# Reshaping a nanobody's interface with a SUI1 domain

The target was a SUI1 domain-containing protein from Pentapetalae, possibly a single domain of it: MIGSEIEIPTHFDPFTEAKELGGVGAKEYIHIRIQQRNGKKKLTTVQGLKELGLEKILKDLKKELCCNGNVVQDKEHGKIIQLQGDHRKNVSQLLVQAGLVMKDQIKIHGF

The starting binder was a nanobody (VHH): EVQLVESGGGVVQPGGSLRLSCVASRIISPFGQFAWYRQTPGNQRDWLATIAYLDRTTYADSVKGRFTVSRDNAKNTVYLQMNSLRPEDTALYYCRDENNGYWGQGTLVTVSS

A model of the two together, with the target as the first chain:
Amino acid sequence: MIGSEIEIPTHFDPFTEAKELGGVGAKEYIHIRIQQRNGKKKLTTVQGLKELGLEKILKDLKKELCCNGNVVQDKEHGKIIQLQGDHRKNVSQLLVQAGLVMKDQIKIHGF
Amino acid sequence: EVQLVESGGGVVQPGGSLRLSCVASRIISPFGQFAWYRQTPGNQRDWLATIAYLDRTTYADSVKGRFTVSRDNAKNTVYLQMNSLRPEDTALYYCRDENNGYWGQGTLVTVSS
């Protein structure tokens, strides 16, 4: 869906902004993974989201998914959202619904 | 499913202002996207403005600077503030749930002397 702010929206989807998502081979994918360590409950991680204000996104995700979570800083991959539980599918759907990423730019990794 | 009800339309003089409301029948997710459209007889619905997550907004060139979309998720309401209204703004105004494709029934705005 083209909404937001593309150059001429009257004959397109309502999204008008040129989507500045990276091409193949750039830092273009959002990686959603499931992790489980040391007998602890599962964690969902979201890596590669390039939005300012990840803490706000975390707060909204925690409320929407009724779970605990945190943002951690990784030297190599930047800020990573962590959520308790397996929320891979729901997080993917919410991020696309929100217009933060395109569906084809999400990689969901299983166990 | 979501039902959307627009209100706030009416008759106003050129240069005037109106605020339209679109009330949703269910709690609006902060991740949801909503838009305003308008339609004149015999024409397709024209997109006007979208509000998305983090209150990111976009506008059609024809209304940029005059119209402002906003929302209050606690009230399940999306707003369209329309300023500096012109006769060509006369139309039936619709809100739409952009994620699910639901339309309201529309509210009529007439700009005339």

Residues are numbered sequentially along each chain, without an antibody numbering scheme. All structures and binding changes came from a computational model, and none was measured.

The site spanned two helical stretches of the target, Lys56 to Glu64 and Gln93 to Ala98, and neighboring loops. Greasy target residues such as Ile57, Leu61, Leu94 and Leu100 lay alongside charged ones, including Asp60 and Glu64. The nanobody met them with all three binding loops, CDR1 to CDR3. Each step was built on, and compared with, the best design so far, called the working design.

## The CDR2 edge and nearby positions

The first step was L54F. Leu54, in the binder's CDR2, had rested against only the target's Lys56. After L54F, the binder showed a predicted gain in affinity, and this became the working design. The pose shifted, and Phe54 reached the target's Gly53, Ile57 and Leu100 as well as Lys56. The broad ring probably covered nonpolar surface that leucine had left exposed.

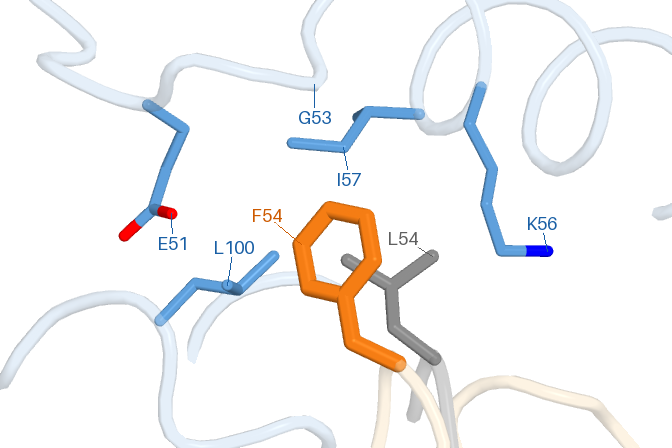
L54F near the target's Gly53, Lys56, Ile57 and Leu100, with the old side chain gray, the new one orange and target residues blue. The close-ups each come from a single predicted structure, whose polar contacts are dashed; a bond that most other predictions lack is treated as absent in the text.

Next came R56G. The binder's Arg56 had formed a salt bridge with the target's Glu51 at the start, but had no stable partner in the working design. Introducing R56G lowered predicted binding, and it was dropped. Glycine touched nothing steadily either, so the contacts did not explain the loss. An intermittent charge attraction may have gone, or the loop may have loosened.

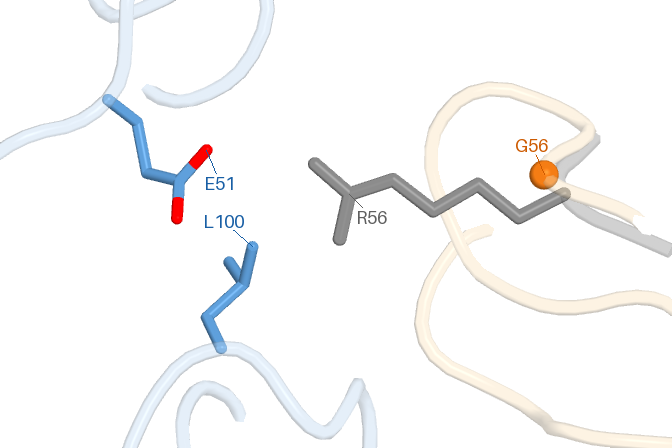
R56G near the target's Glu51 and Leu100.

F31V+F54Y+T58I+R96V followed. The binder's Phe31, in CDR1, had lain against the target's Asp60, Leu61, Glu64, Leu94 and Ala98, with a backbone hydrogen bond to Ala98. Phe54 held its new patch, while the binder's Thr58 and Arg96 had no lasting contacts. Under this set, predicted affinity went down sharply, and the working design stood. The model found no reliable placement for the variant. Shrinking a ring that touched both helices was a plausible cause, though no substitution was isolated.

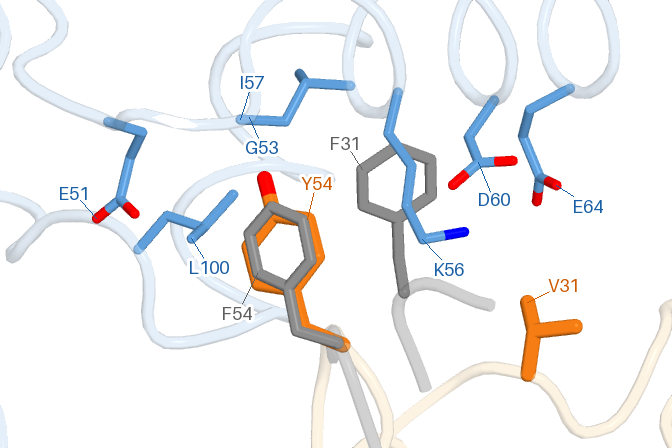
F54Y and F31V, overlaid on the earlier pose, near the target's Lys56, Ile57, Asp60 and Glu64.

## CDR3 and the loops around it

N99Y changed a binder CDR3 asparagine that had leaned on the target's Gln97 and hydrogen-bonded to its backbone. When it was introduced, what we saw was roughly steady predicted binding, so it was not adopted. In a shifted pose, Tyr99 lay against the target's Val96 and Gln97, and the binder's Gln33 gained contact with the target's Ala98. Extra packing seemingly offset the lost hydrogen bond.

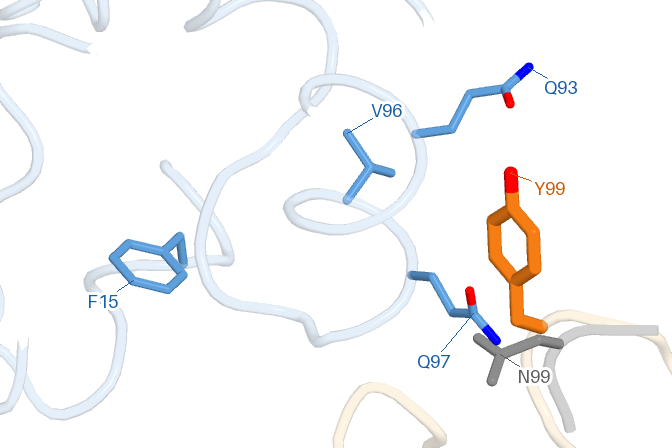
N99Y near the target's Gln93, Val96 and Gln97.

The next step was P30L+G32R+Y53S+T58I. The binder's Pro30 had touched the target's Asp60, Gly32 had grazed the target's Gln97, and Thr58 was unengaged. The binder's Tyr53 had nestled against the target's Ile57, Asp60, Ala98 and Leu100, hydrogen-bonding to Asp60. Per the model, the set lowered affinity greatly, and it was discarded. No trustworthy pose emerged. Serine could hardly have filled the tyrosine's space, but the other substitutions may have contributed.

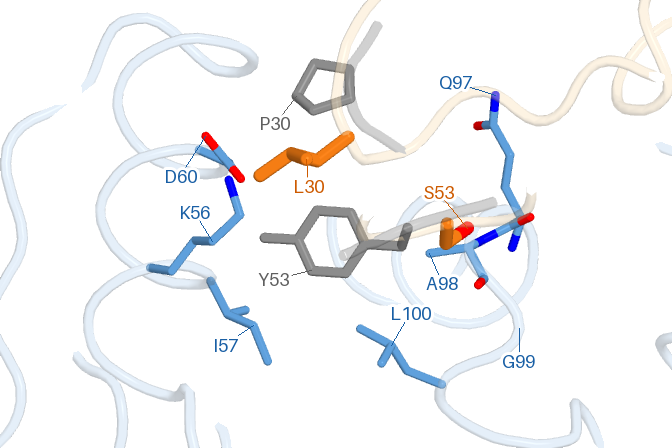
Y53S and P30L, overlaid on the earlier pose, near the target's Ile57, Asp60, Ala98 and Leu100.

F31R+Y53N+R96W+N99F replaced the binder's two rings beside the target's Asp60 and Ala98, along with the unengaged Arg96 and the Asn99 bonded to the target's Gln97. After these substitutions, the binder showed a large predicted loss in affinity, and none was kept. Its position on the target was uncertain. Charged and polar groups probably suited the greasy surface poorly, and new rings in CDR3 did not rescue the design.

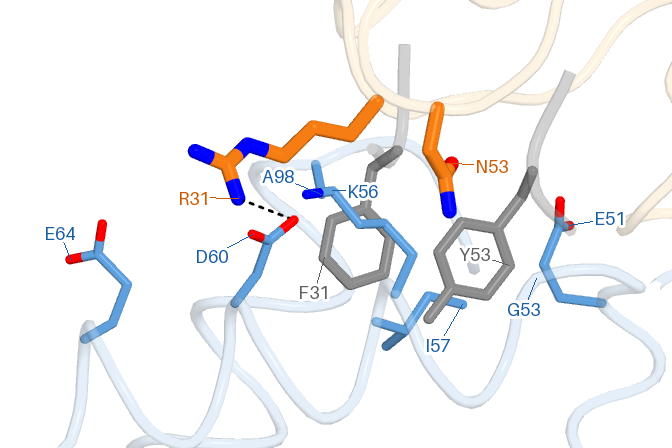
F31R and Y53N near the target's Ile57, Asp60, Glu64 and Ala98.

In S29A+T58S+R96K+N99T, the binder's Ser29 had been hydrogen-bonded to the target's Glu64, and Asn99 to the target's Gln97 backbone. Thr58 and Arg96 had no steady partners. Introducing the set lowered predicted binding greatly, leaving the working design unchanged. Ala29 only brushed Glu64, Thr99 touched Gln97 without bonding, and positions 58 and 96 stayed unengaged. The pose shifted: the binder's Tyr53 gained contact with the target's Lys56, but Phe31 lost its backbone bond to the target's Ala98. These mild-looking substitutions probably cost so much because several hydrogen bonds vanished together.

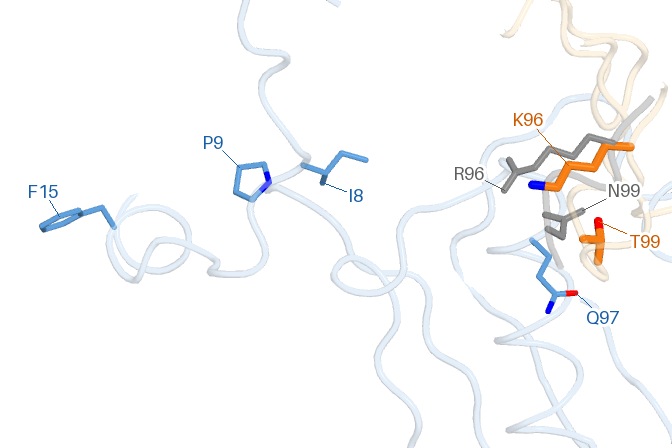
N99T and R96K near the target's Phe15 and Gln97.

## CDR1 along the helices

G32V replaced a binder glycine that had just grazed the target's Gln97. Under G32V, predicted affinity went up, and the variant became the working design. Valine made equally little contact, so direct packing did not explain the gain. A branched residue restricts the backbone far more than glycine does, and may have steadied the loop carrying Phe31.

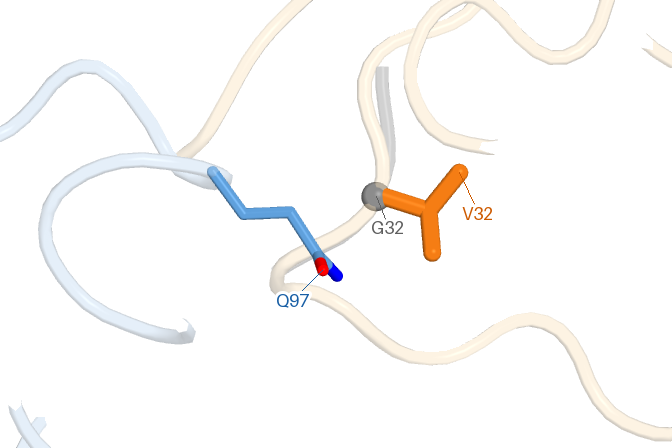
G32V near the target's Gln97.

F31W+Q33D+A52T+Y53P came next. The binder's Phe31 had bridged the helices, Gln33 had bonded to the target's Gln97 backbone, and Ala52 had skimmed the target's Ala98. Tyr53, besides its packing, now hydrogen-bonded to both the target's Asp60 and its Lys56 backbone. With this set introduced, what we saw was looser predicted binding, and it was set aside.

The binder docked differently. Trp31 spread across the target's Lys56, Ile57, Leu61, Leu95, Ala98 and Leu100 and bonded to Asp60, while Pro53 touched only Ala98. Asp33 formed a salt bridge with the target's Lys56 but sat near the like-charged Asp60, and Thr52 had no stable contact. Tryptophan apparently took over much of the tyrosine's territory without making up for the whole rearrangement.

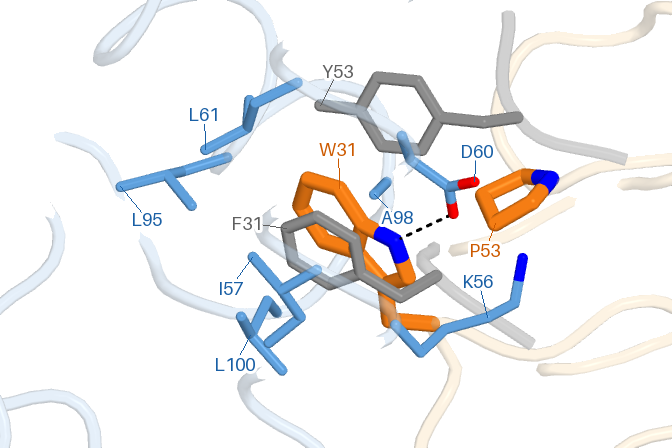
F31W and Y53P, with the old binder overlaid on the new pose, near the target's Ile57, Asp60, Leu61 and Leu100.

S29I removed the binder hydroxyl that had bonded to the target's Glu64. Per the model, it lowered affinity, and serine stayed. Ile29 lay against Glu64, the pose shifted, and the binder's Phe31 lost touch with that glutamate. A carboxylate is probably better served by a small hydrogen-bond donor than by hydrocarbon.

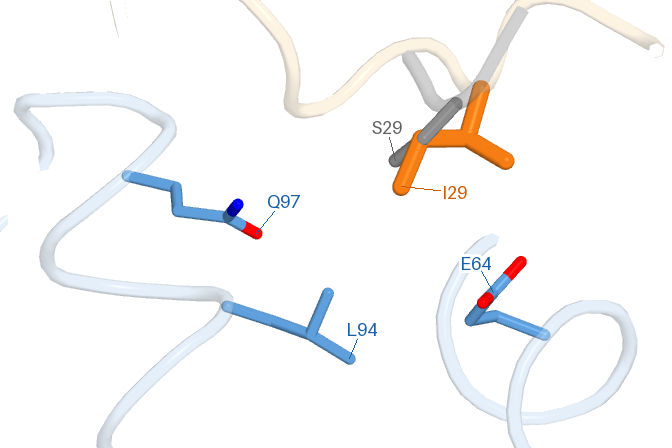
S29I, with the old binder overlaid on the new pose, near the target's Glu64, Leu94 and Gln97.

P30R replaced the binder proline resting on the target's Asp60. After P30R, the binder showed a predicted loss in affinity, so the working design kept proline. Arg30 touched Asp60 without forming a salt bridge and brought its positive charge near the target's Lys63. That repulsion, or the loss of proline's rigidity, may have been the cost here.

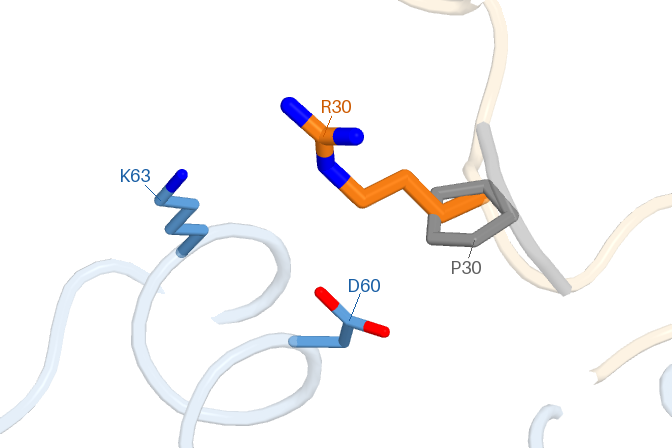
P30R near the target's Asp60 and Lys63.

## The surface between the helices

Y53K replaced the binder ring that had lain on the target's Ile57, Ala98 and Leu100 and bonded to its Asp60 and Lys56 backbone. Introducing Y53K lowered predicted binding greatly, and it was rejected. The model could not settle on a pose. Lysine might in principle pair with Asp60, but a flexible, charged chain was probably a poor filler for this largely nonpolar space.

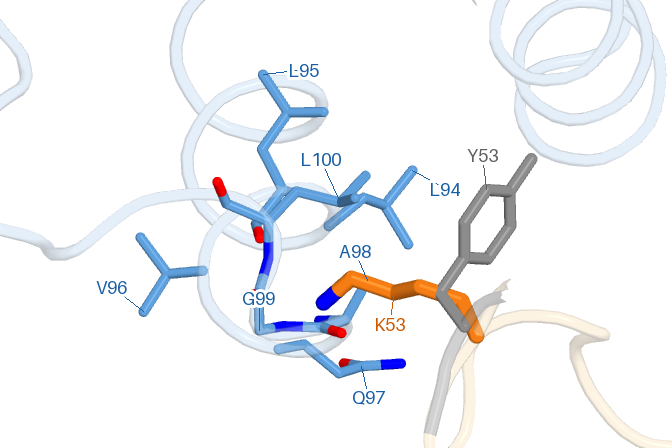
Y53K, overlaid on the earlier pose, near the target's Ala98, Gly99 and Leu100.

S29R+F31Y+Y53N+F54L altered the binder's serine bonded to the target's Glu64 and all three rings lying across the site. Under this set, predicted affinity fell steeply, and nothing was carried forward. No dependable pose was found. Losing the rings at 53 and 54 could have sufficed, so the step said little about tyrosine at 31 or arginine at 29.

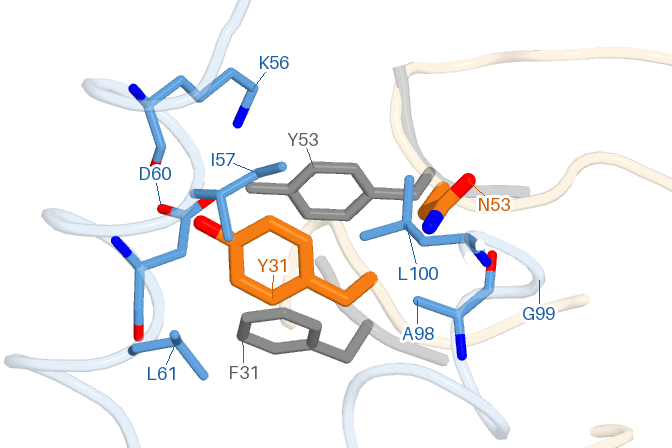
F31Y and Y53N, overlaid on the earlier pose, near the target's Ile57, Asp60, Leu61 and Ala98.

Y53F removed only the hydroxyl from the binder's Tyr53, which had bonded to the target's Asp60 and Lys56 backbone. When it was introduced, what we saw was much looser predicted binding, and tyrosine was retained. Even with the ring preserved, the binder could not be placed with confidence. This suggested that the hydroxyl's hydrogen bonding was needed to fix the ring in position.

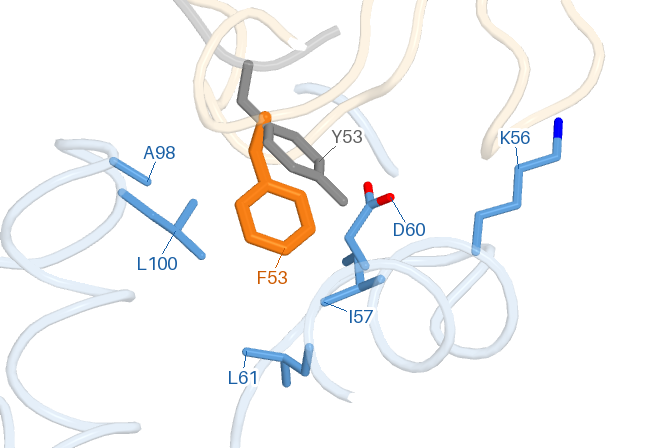
Y53F near the target's Lys56, Ile57, Asp60 and Leu100.

## Contacts across the site

P30R+V32S+F54L+R56K changed binder residues at both edges. Pro30 had touched the target's Asp60, Val32 had skimmed its Gln97, and Phe54 had covered the patch around its Ile57. In this working design, the binder's Arg56 again formed a salt bridge with the target's Glu51. Per the model, the set lowered affinity greatly, and it was dropped.

In a shifted pose, Arg30 made salt bridges with the target's Asp60 and Glu64, though still close to Lys63, and Ser32 bonded to Gln97. However, Leu54 touched only the target's Lys56, the binder's new lysine lost Glu51, and Tyr53 lost its bond to the target's Lys56 backbone. The new polar contacts apparently could not repay these losses and the removal of both earlier gains.

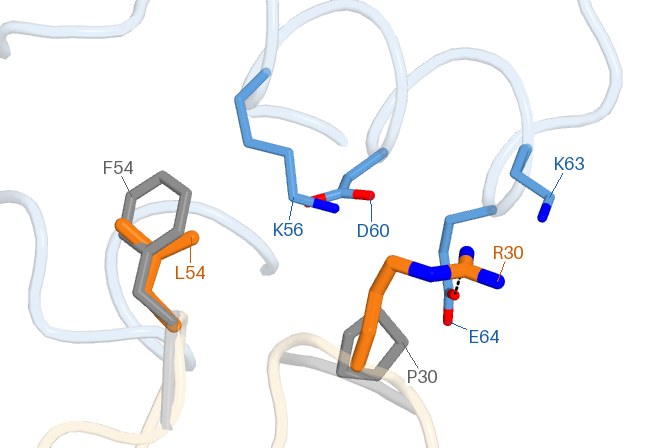
F54L and P30R, with the old binder overlaid on the new pose, near the target's Lys56, Asp60, Lys63 and Glu64.

Q33T+Y53V+R56N+N99A replaced the binder's central tyrosine, the arginine paired with the target's Glu51, and both residues bonded to the target's Gln97 backbone. After these substitutions, the binder showed a large predicted loss in affinity, and the working design stood. No credible pose remained. Valine offered neither ring nor hydroxyl, and shortening the other side chains probably compounded the damage.

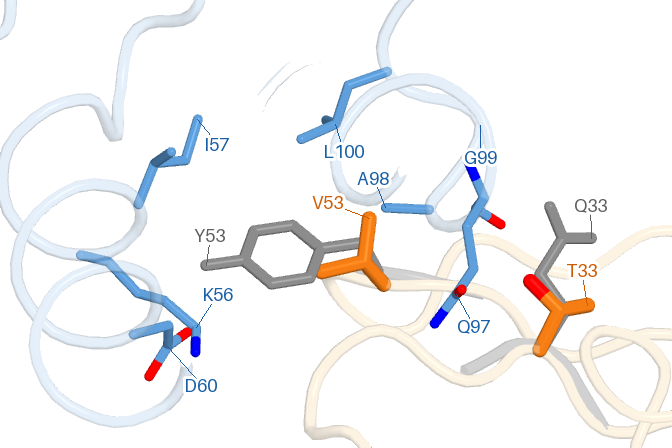
Y53V and Q33T, overlaid on the earlier pose, near the target's Ile57, Asp60, Gln97 and Ala98.

S29D+F31L+Y53R+F54L again changed the binder's serine at the target's Glu64 and the three rings covering its nonpolar surface. Introducing the set lowered predicted binding greatly, and it was discarded. The docking was too uncertain to read. Aspartate might have repelled Glu64, but losing the rings was an equally plausible cause.

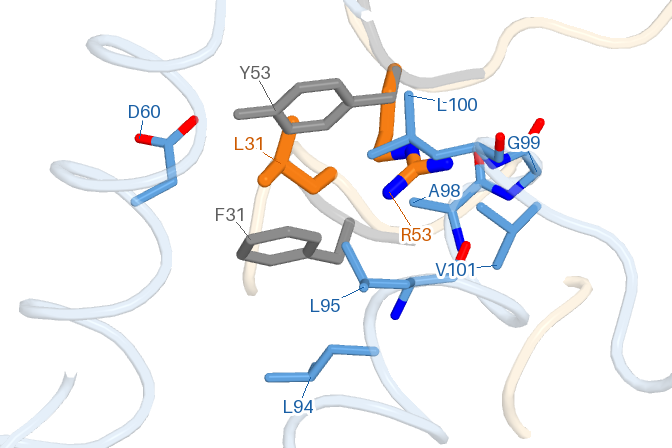
Y53R and F31L, overlaid on the earlier pose, near the target's Asp60, Leu94, Ala98 and Leu100.

I28T+P30R+A52N+N99Y involved all three loops. The binder's Ile28 had no stable contact, Pro30 had rested on the target's Asp60, Ala52 had skimmed its Ala98, and Asn99 had bonded to its Gln97 backbone. Under this set, predicted affinity went up, and it became the working design.

Asn52 touched the target's Gly99 and bonded to its backbone, while Tyr99 spread over the target's Gln93, Val96 and Gln97. Thr28 brushed the target's Glu64, and Arg30 lay on Asp60, still near Lys63. The binder's Ser29 and Phe31 backbone gained bonds to Gln97. Its Gln33 traded a bond to Gln97 for contact with the target's Ala98, and Tyr53 packed less against Asp60. Asn52's bond was an attractive explanation, since P30R alone had hurt and N99Y alone had been neutral on an earlier design. Still, no variant isolated it, and the substitutions may have cooperated.

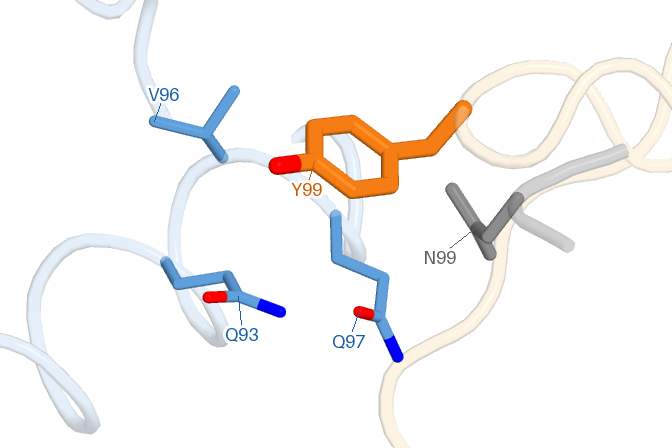
N99Y near the target's Gln93, Val96 and Gln97.

## What the target wants

The best design carried I28T+P30R+G32V+A52N+L54F+N99Y. It was predicted to bind far better than the start, with a confidently modelled interface.

Its sequence was: EVQLVESGGGVVQPGGSLRLSCVASRITSRFVQFAWYRQTPGNQRDWLATINYFDRTTYADSVKGRFTVSRDNAKNTVYLQMNSLRPEDTALYYCRDEYNGYWGQGTLVTVSS

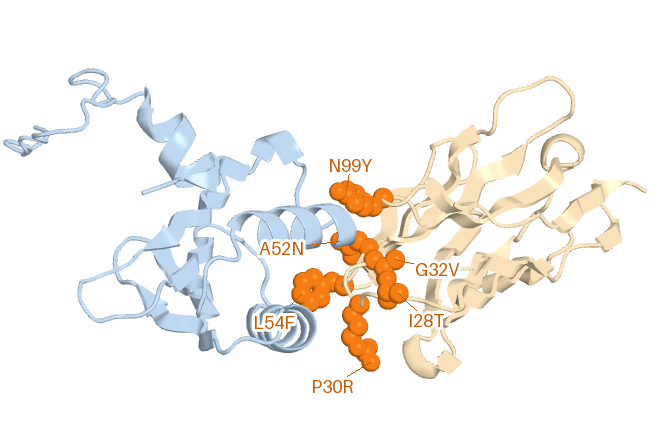
The whole final complex, with the target pale blue, the binder pale orange and side chains that differ from the start as orange spheres.

The predictions favored three aromatic binder residues at the core. Position 53 needed tyrosine, with its ring on the target's Ile57, Ala98 and Leu100 and its hydroxyl available to Asp60. Phenylalanine at 54 extended that cover better than leucine. Phenylalanine at 31 bridged the target's Leu61 and Leu94, although its replacements were tested only in combinations.

Around this core, they favored a small donor such as serine at binder position 29, facing the target's Glu64, and valine over glycine at 32. Asparagine at 52 and tyrosine at 99 fitted the target's surface from Gln93 to Gly99, with support only as part of a set. Arginine at 30, near the target's Lys63, was tolerated in that set but unfavorable alone.

The predictions argued against replacing the binder's Tyr53, even with phenylalanine, against a greasy residue at 29 or glycine at 56, and against shedding several hydrogen bonds at once. New salt bridges did not compensate when the aromatic core was disturbed.